A tryptophan on one strand of CutA, flanked by glutamates and a loop rich in acidic residues, was the landmark of the site this nanobody (VHH) was modelled against. The target was the periplasmic divalent cation tolerance protein CutA from Alphaproteobacteria.

Target sequence: MTEAAKGVIVLYTTWPDRESVERAAGRLLEDRLIACANILGESRSIYRWEGEVQSEREIIALFKTSAGAAERTRDALLALHPYDEPCILALESTAPLSASGFTDWVREQTA

Starting nanobody: QVQLVESGGGLVQPGRSLRLSCAASGYTLRRIILAWYRQAPGKQRELVASIRSSGSTNYADSVKGRFTISRDNGKNTVYLQMNSLKPEDTAVYYCNVGVDLYWGQGTQVTVSS

Backbone model:
């Protein structure tokens, strides 16, 4: 299966605050690693850390990139992210069921 | 609003110690990589020490064995213990949160006889 057949890759990410995710989005756009970022509102994250359950507010962000740029985008996010072990999950889209004008645009923005 | 406040700087004689603190508000440091940088007059800002969320540390060669970075997640604070200070350590020291994301205003450390 080729990278082109995979369509858009959506990176699901979580962030400690708005400033960190907006900085990352700006740098990824500047470097042509993403076509756009969707920064959602506040979420409640519940997780175990060093044996204790934590509850914190986080920002969820979705980054749209191409299959060809996804690995470089993940690596850039790791370098930019304030968390030591950040949530960065790659989600594949189903290209035949996606709007082709949008997926073409994503590839063009990340060429 | 994220605020970082450095404190603990001052004028000291060579061979003395200082402890720098950087307290964060509006931001939980638990999962964050933390660092201290310094900038001497006319020089570029340089990394002094960093500490991972795991507690693993890294130091510039010029300060190894003399400086210790630590974190207190309960107080939302990062520290730099500076022992055996030398005139070459004279600089403004900045705490850094989130890999170049947030910077404090800096605290002056001056080491002279």
């Amino acid at each position: 299966m080729t990278e082109a057949a995979k369509g858009v890759i959506v990176l699901y990410t979580t962030w400690p605050d708005r400033e960190s995710v907006e900085r990352a989005a700006g740098r990824l756009l500047e470097d042509r690693l993403i076509a756009c970022a969707n920064i959602l509102g506040e979420s409640r994250s519940i997780y175990r850390w060093e044996g204790e359950v934590q509850s914190e507010r986080e920002i969820i962000a979705l980054f749209k990139t191409s299959a060809g740029a996804a690995e470089r985008t993940r690596d850039a996010l790791l370098a930019l992210h304030p968390y030591d072990e950040p949530c960065i999950l790659a989600l594949e889209s189903t290209a035949p069921l996606s709007a082709s004008g949008f997926t073409d645009w994503v590839r063009e923005q990340t060429a | 609003q994220v605020q970082l406040v450095e404190s603990g700087g001052g004028l000291v004689q060579p061979g003395r110690s200082l402890r720098l603190s950087c307290a964060a508000s509006g931001y939980t440091l638990r999962r964050i990589i933390l660092a201290w940088y310094r900038q001497a007059p006319g020089k570029q800002r340089e990394l002094v020490a960093s500490i991972r969320s795991s507690g693993s540390t890294n130091y510039a060669d010029s300060v190894k064995g003399r400086f210790t970075i630590s974190r207190d997640n309960g107080k939302n604070t990062v520290y730099l213990q500076m022992n055996s200070l030398k005139p070459e350590d004279t600089a403004v020291y900045y705490c850094n949160v989130g890999v170049d994301l947030y910077w404090g205003q800096g605290t002056q450390v001056t080491v002279s006889s």

All structures and binding changes here came from a computational model of the interface, and none was measured. Numbering runs sequentially along each chain and follows no antibody scheme. Every mutation was made in the nanobody, and each variant was compared with the template, meaning the best design up to that point.

## Variant 1: S53K

Ser53 in CDR2 lay against the target's Trp49 and Asp84, hydrogen bonding to Asp84 through both backbone and side chain. When S53K was introduced, predicted binding declined, and the template stayed.

The lysine kept the backbone bond and formed a salt bridge with the target's Glu85, but the hydroxyl bond went, as did one from the binder's Arg30 to the target's Tyr47. A long side chain may have fitted poorly here despite its complementary charge.

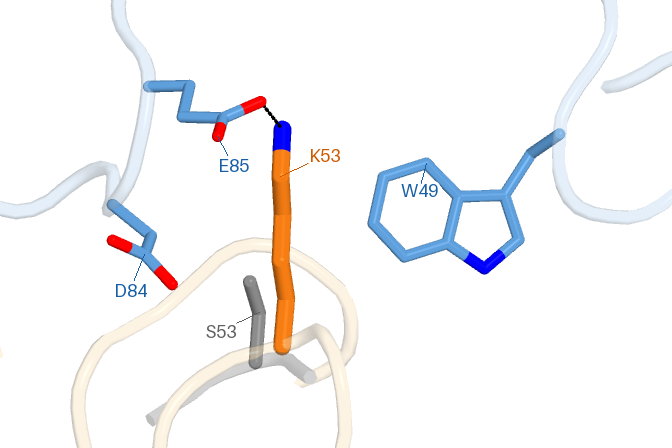
S53K near the target's Trp49, Asp84 and Glu85, with the old side chain gray, the new one orange and target residues blue. Only one of the repeated predictions is pictured each time, with dashes for its possible hydrogen bonds; the text counts only contacts that most of the models share.

## Variant 2: Y102P

Tyr102 in CDR3 hydrogen bonded to the target's Asp17 and packed against Asp17 and Glu19. After Y102P, the modelled interface was plausibly as stable as before, so the mutation was not kept.

Proline made no lasting contact, and neighbouring Leu101 also came off the target, while the binder's Val2 settled against Asp17. Those CDR3 contacts apparently contributed little.

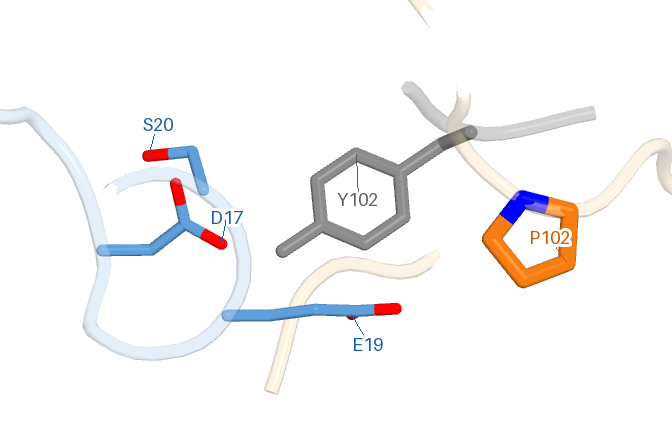
Y102P with the target's Asp17, Glu19 and Ser20.

## Variant 3: I32V/R52K/N58D/V99N

Ile32 in CDR1 rested on the target's Pro82 and Tyr83, and Arg52 in CDR2 formed a salt bridge with its Asp84. The binder's Asn58 had no steady contact, and Val99 in CDR3 only grazed the target's Arg23 and Ala79. Given these four mutations, the model expected essentially unaltered binding, and the template stood.

Val32 kept the packing, Lys52 lost the salt bridge and Asp58 stayed clear. Asn99 hydrogen bonded to the target's Arg23 and His81 backbone. Gains and losses may have cancelled.

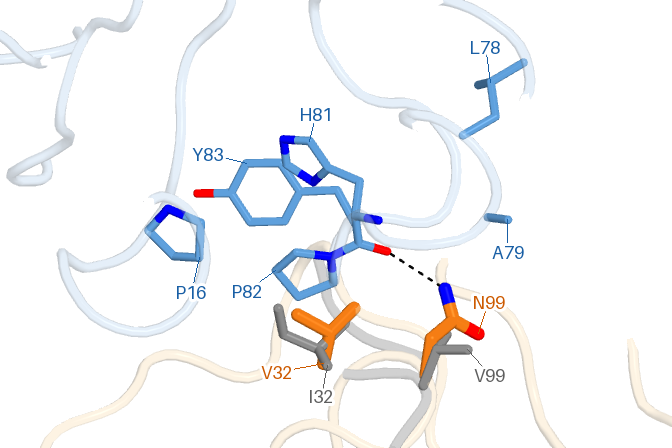
V99N and I32V with the target's Pro16, Leu78, Ala79, His81, Pro82 and Tyr83.

## Variant 4: Y27F/S53A/V99K/L101V

Tyr27 in CDR1 packed on the target's Pro16 and Asp17, and Leu101 in CDR3 on its Ser20, Arg23 and Pro82. Ser53 still bonded to the target's Asp84, while Val99 hardly reached the surface. With all four mutations introduced, predicted binding improved, and this became the template.

Lys99 hydrogen bonded to the backbone of the target's Leu78, His81 and Tyr83. Carbonyls exposed where a helix ends suit a lysine's positive tip, making this a plausible source of the gain, though it was not isolated. Phe27 retained Pro16 and Val101 retained Pro82. Ala53 kept its packing and backbone bond, suggesting that the serine hydroxyl was dispensable.

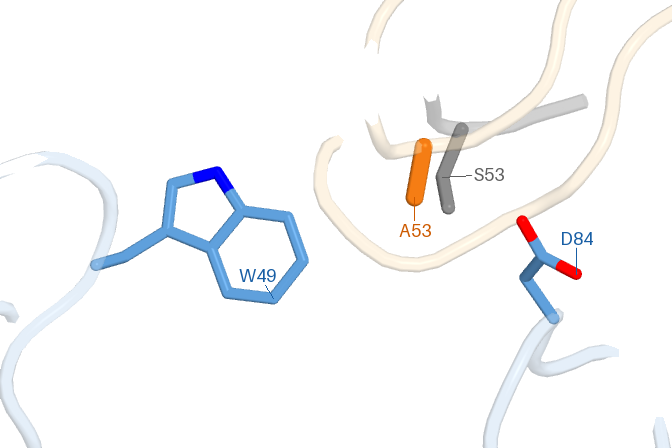
S53A beside the target's Trp49 and Asp84.

## Variant 5: I33S

In the new template, Ile33 in CDR1 only brushed the target's Pro82 and Asp84. After I33S, the modelled interface was plausibly more stable, and the serine was carried forward.

Ser33 hydrogen bonded to Asp84 through both its backbone and its hydroxyl. The gain came even though the binder's Arg52 lost its salt bridges to Asp84 and Glu85. Removing a branched, greasy side chain probably let the carboxylate settle against the CDR1 backbone.

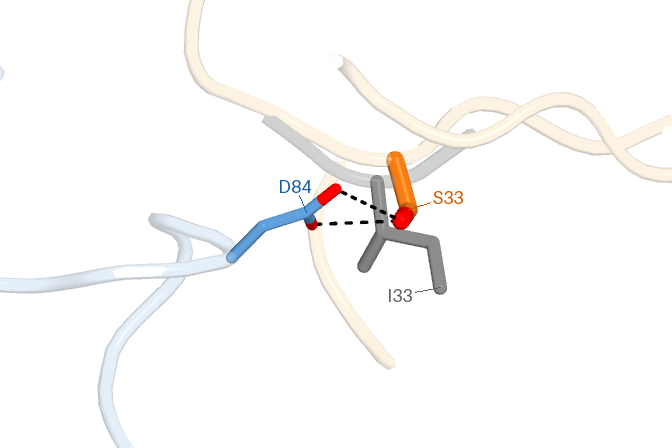
I33S next to the target's Asp84.

## Variant 6: G26V/T28K/S33Y/A53Y

In CDR1, Gly26 skimmed the target's Pro16 and Asp17, and Thr28 leaned on its Glu56. Ser33 and Ala53 both bonded to the target's Asp84. Given these mutations, the model expected greatly diminished binding, and none was kept.

Val26 and Lys28 made only glancing contact. Tyr33 lost the hydrogen bonds to Asp84, pairing instead with the target's Pro82 backbone, while Tyr53 kept its backbone bond and spread onto Glu85. Two large rings may have crowded the aspartate, although neither was tried alone.

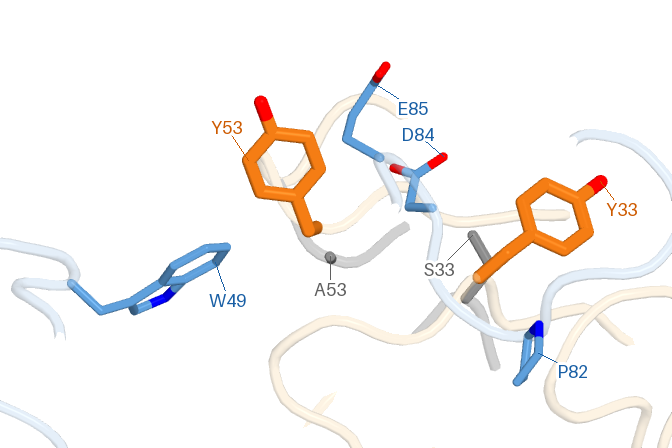
A53Y and S33Y with the target's Trp49, Pro82, Asp84 and Glu85.

## Variant 7: L29I/L34K/S54K/G55D

Leu29 and Leu34 in CDR1 and Gly55 in CDR2 had no steady contact, and Ser54 barely reached the target's Glu50 and Asp84. When the four mutations went in, predicted binding improved, and all passed into the template.

Lys54 formed a salt bridge with the target's Glu85, and the binder's framework Arg71 formed one with Glu50. These pairings may have outweighed placing Asp55 near the like-charged Glu50. Ile29 and Lys34 stayed off the target, so contacts could not explain any part they played.

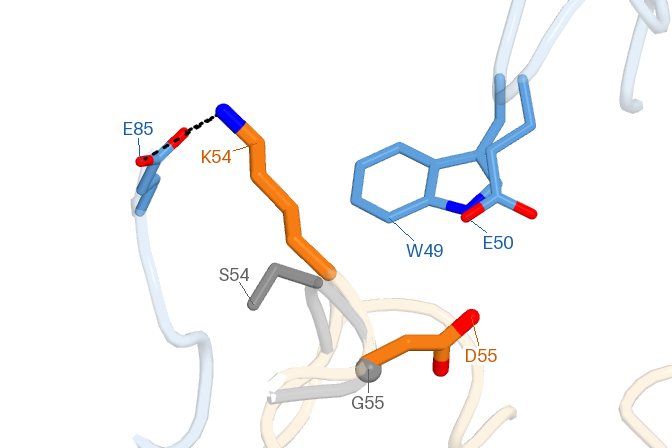
S54K and G55D with the target's Trp49, Glu50 and Glu85.

## Variant 8: S33R

Ser33 held the target's Asp84 through backbone and hydroxyl. After S33R, the modelled interface was plausibly as stable as before, and serine stayed.

Arginine kept only the backbone bond and formed no salt bridge. This suggested that the main chain mattered more than the hydroxyl here, and that a long, flexible side chain could be accommodated.

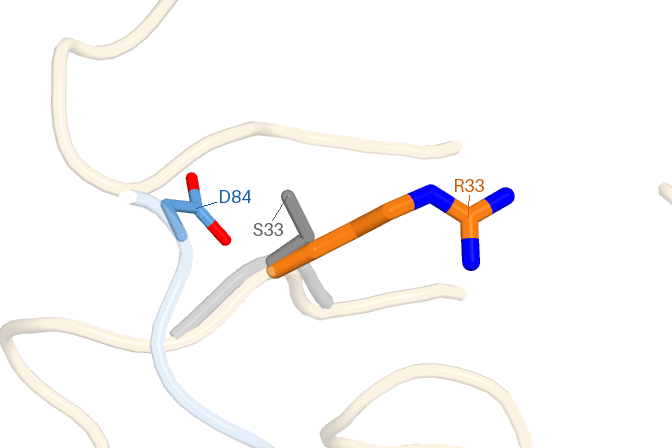
S33R beside the target's Asp84.

## Variant 9: T28D/R30F/R31F/Y102R

In CDR1, Arg30 and Arg31 both lay against the target's Trp49 and formed salt bridges with Glu56 and Glu58, respectively. Thr28 touched the target's Glu56, and Tyr102 its Asp17 and Pro82. Given these mutations, the model expected far weaker binding, and the template was retained.

The variant could not be placed reliably on the target, so there were no new contacts to interpret. Removing both positive charges while adding an aspartate near Glu56 probably suited this acidic patch badly.

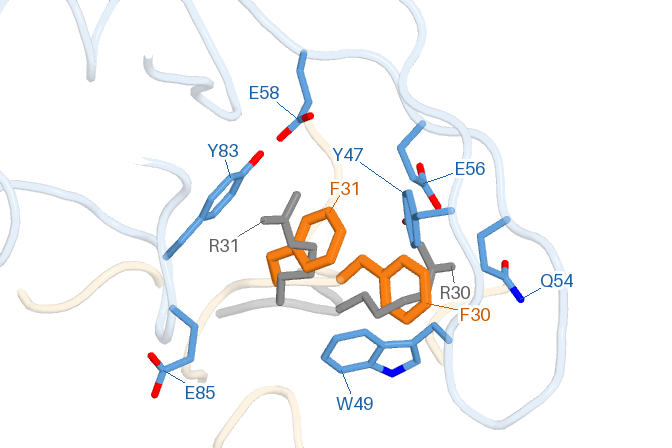
R31F and R30F with the target's Tyr47, Trp49, Gln54, Glu56, Glu58, Tyr83 and Glu85.

## Variant 10: Y102F

Tyr102 packed on the target's Asp17 and Pro82 and hydrogen bonded to Asp17. With Y102F introduced, predicted binding held steady, and tyrosine remained.

Phenylalanine preserved the packing without the hydrogen bond. That bond seemed to be worth little, consistent with the earlier tolerance of proline.

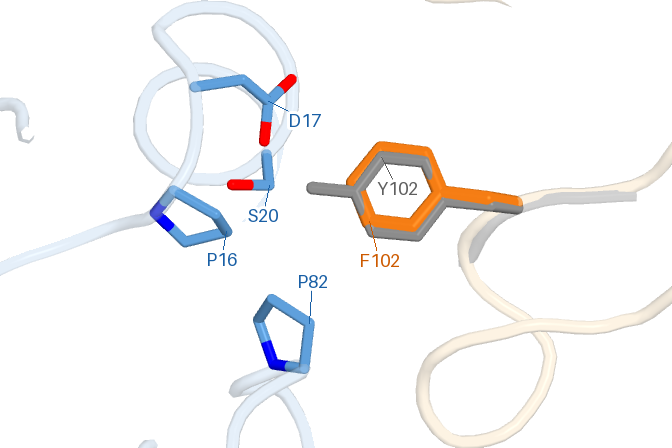
Y102F with the target's Pro16, Asp17, Ser20 and Pro82.

## Variant 11: T28A/R31T/D55N/Y102R

Arg31 nestled among the target's Tyr47, Trp49 and Tyr83, paired with Glu58 and shared a backbone bond with Asp84. Thr28, Asp55 and Tyr102 sat by the target's Glu56, Glu50 and Asp17, respectively. After these mutations, the modelled interface was plausibly less stable, and the variant was dropped.

Thr31 kept only Trp49 and the backbone bond, and Ala28 scarcely touched Glu56. Asn55 hydrogen bonded to Glu50, and Arg102 formed salt bridges with the target's Asp17 and Glu19. These attractive additions probably could not repay the loss of Arg31, whose flat, charged end suits aromatic rings with a carboxylate nearby.

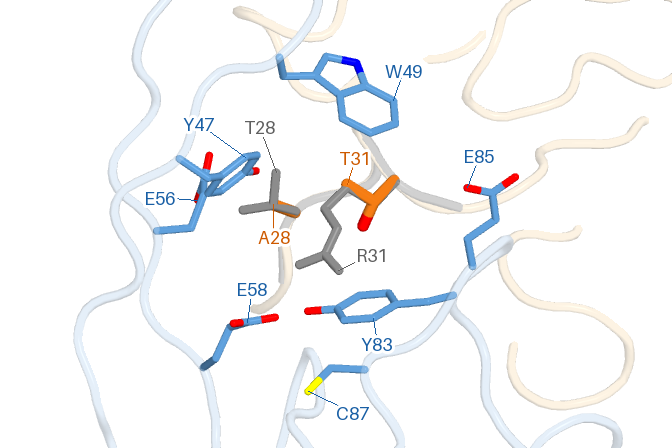
R31T and T28A with the target's Tyr47, Trp49, Glu56, Glu58, Tyr83, Glu85 and Cys87.

## Variant 12: G26M/R52K/D55N/Y102R

Gly26 and Arg52 hardly touched the target, Asp55 sat near its Glu50, and Tyr102 rested on its Asp17 and Pro82. Given these mutations, the model expected diminished binding, and the template was unchanged.

Met26 and Asn55 made no steady contact, and Lys52 remained marginal. Arg102 paired with Asp17 but came close to the target's Arg23, while the binder's Val101 left Pro82. Repulsion and lost packing may have contributed, though no single mutation could be blamed.

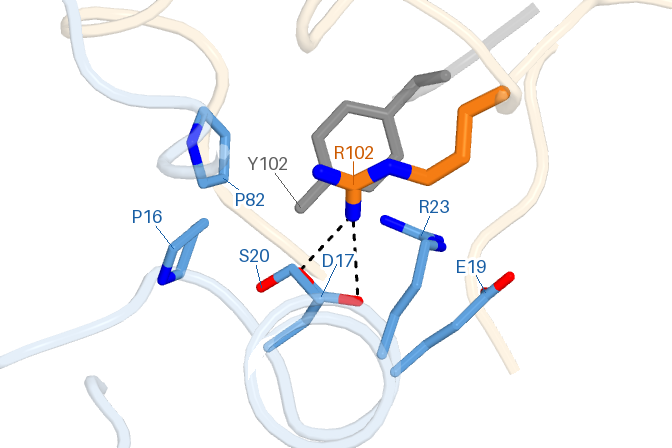
Y102R with the target's Pro16, Asp17, Glu19, Ser20, Arg23 and Pro82.

## Variant 13: G26M/R30Y/R31N/I32V

Arg30 and Arg31 supplied the salt bridges to the target's Glu56 and Glu58. Ile32 covered its Pro16, Pro82 and Tyr83, and Gly26 was peripheral. When these mutations were introduced, predicted binding fell sharply, and none was retained.

Tyr30 and Asn31 still packed on the target's Trp49 and made hydrogen bonds, but both salt bridges were gone. Val32 kept only Tyr83, and Met26 found no partner. Neutral polar groups apparently made poor substitutes for the arginines.

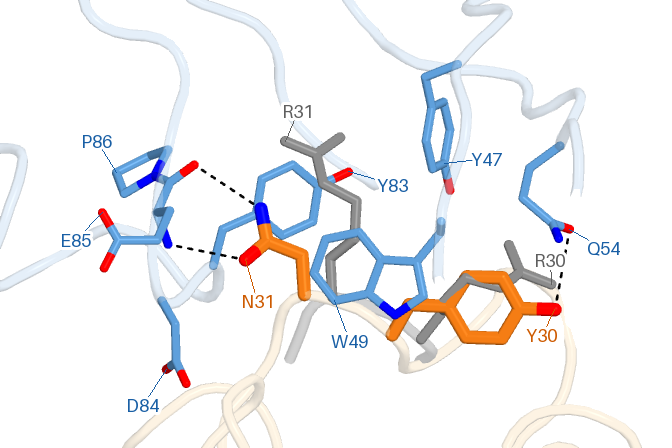
R31N and R30Y with the target's Tyr47, Trp49, Gln54, Tyr83, Asp84, Glu85 and Pro86.

## Variant 14: I32T

Ile32 packed against the target's Pro16, Pro82 and Tyr83. After I32T, the modelled interface was plausibly more stable, and this variant became the template.

Threonine touched only Tyr83 and added no hydrogen bond to the target. The binder's Lys99 regained a bond to the target's Leu78 backbone, while Arg30 lost its bond to Tyr47. A smaller, more polar residue may have eased the fit, but the contacts did not clearly explain the gain.

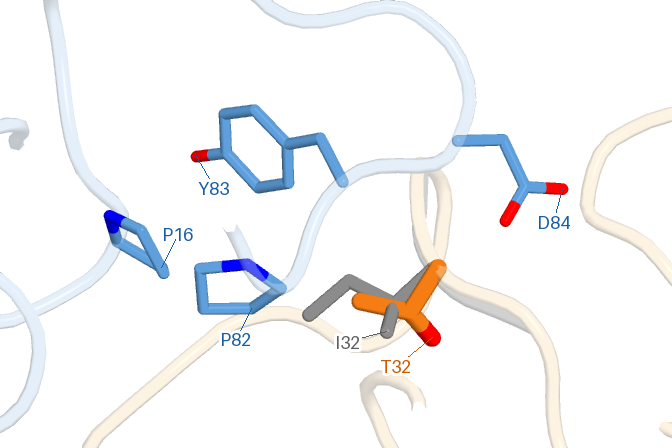
I32T with the target's Pro16, Pro82, Tyr83 and Asp84.

## Variant 15: R52T

Arg52 by now only grazed the target's Asp84. Given R52T, the model expected binding to be about the same, and arginine was left in place.

Threonine was equally marginal. With no salt bridge left to lose, this position apparently had little to offer.

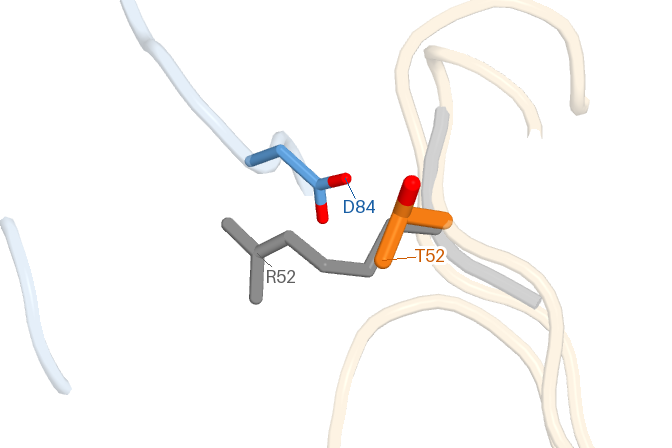
R52T near the target's Asp84.

## Variant 16: R30L/G98M/D100S/V101T

Arg30 packed on the target's Trp49, hydrogen bonded to Gln54 and paired with Glu56. In CDR3, Gly98 skimmed the target's Pro82, Val101 rested on it, and Asp100 had no steady contact. With these mutations introduced, predicted binding declined steeply, and the template stood.

Leu30 kept the packing but lost both polar interactions. Met98 and Ser100 barely made contact, Thr101 shifted to the target's Arg23, and the binder's Tyr102 left Pro82. Losing the charge at position 30 was a likely cause, though the CDR3 changes may have shared the blame.

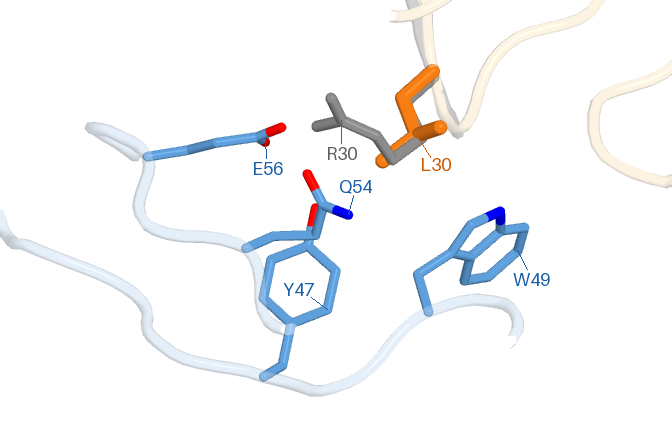
R30L with the target's Tyr47, Trp49, Gln54 and Glu56.

## Variant 17: R30T/R31I/K99Y/D100W

Arg30 and Arg31 engaged the target's Trp49 and nearby glutamates, Lys99 bonded to its Leu78, His81 and Tyr83 backbone, and Asp100 was free. After these mutations, the modelled interface was plausibly far less stable, and the variant was discarded.

No dependable binding geometry emerged. The three positive side chains had probably served as anchors that neutral replacements could not reproduce.

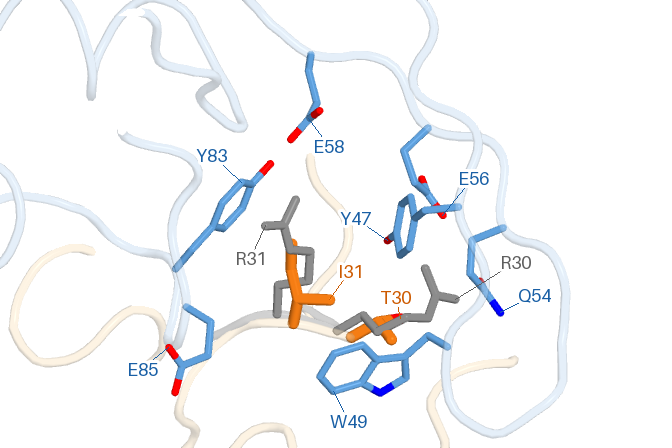
R31I and R30T with the target's Tyr47, Trp49, Gln54, Glu56, Glu58, Tyr83 and Glu85.

## What the predictions favored

The best design was variant 14, carrying Y27F/L29I/I32T/I33S/L34K/S53A/S54K/G55D/V99K/L101V. Its interface was modelled with confidence, and its predicted binding was far better than that of the starting nanobody.

Final sequence: QVQLVESGGGLVQPGRSLRLSCAASGFTIRRTSKAWYRQAPGKQRELVASIRAKDSTNYADSVKGRFTISRDNGKNTVYLQMNSLKPEDTAVYYCNVGKDVYWGQGTQVTVSS

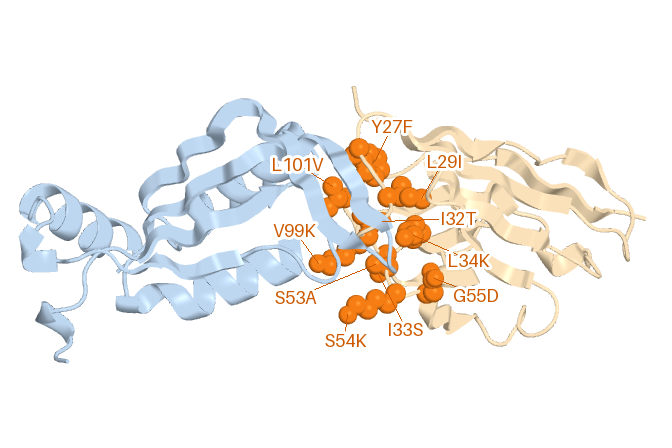
The final complex, with the target pale blue, the binder pale orange and side chains that differ from the start shown as orange spheres.

Above all, the predictions favored arginines at binder positions 30 and 31, lying against the target's Trp49 and pairing with Glu56 and Glu58. Every variant that replaced either did worse, though always alongside other mutations. The target's Asp84 was held through the binder's backbone at 31, 33 and 53, with serine or arginine suiting 33 and a small residue suiting 53. Threonine beat isoleucine at 32. Lysines at 99, facing the target's backbone around His81, and at 54, facing Glu85, each arrived in an improved variant.

The predictions argued against neutralizing the arginine pair, putting lysine at 53, or placing aromatic rings at both 33 and 53. Positions 52 and 102 tolerated single substitutions, although arginine at 102 appeared only in poorer variants. Extra salt bridges did not by themselves improve predicted binding, which favored well-placed positive charges and a close backbone fit around Asp84.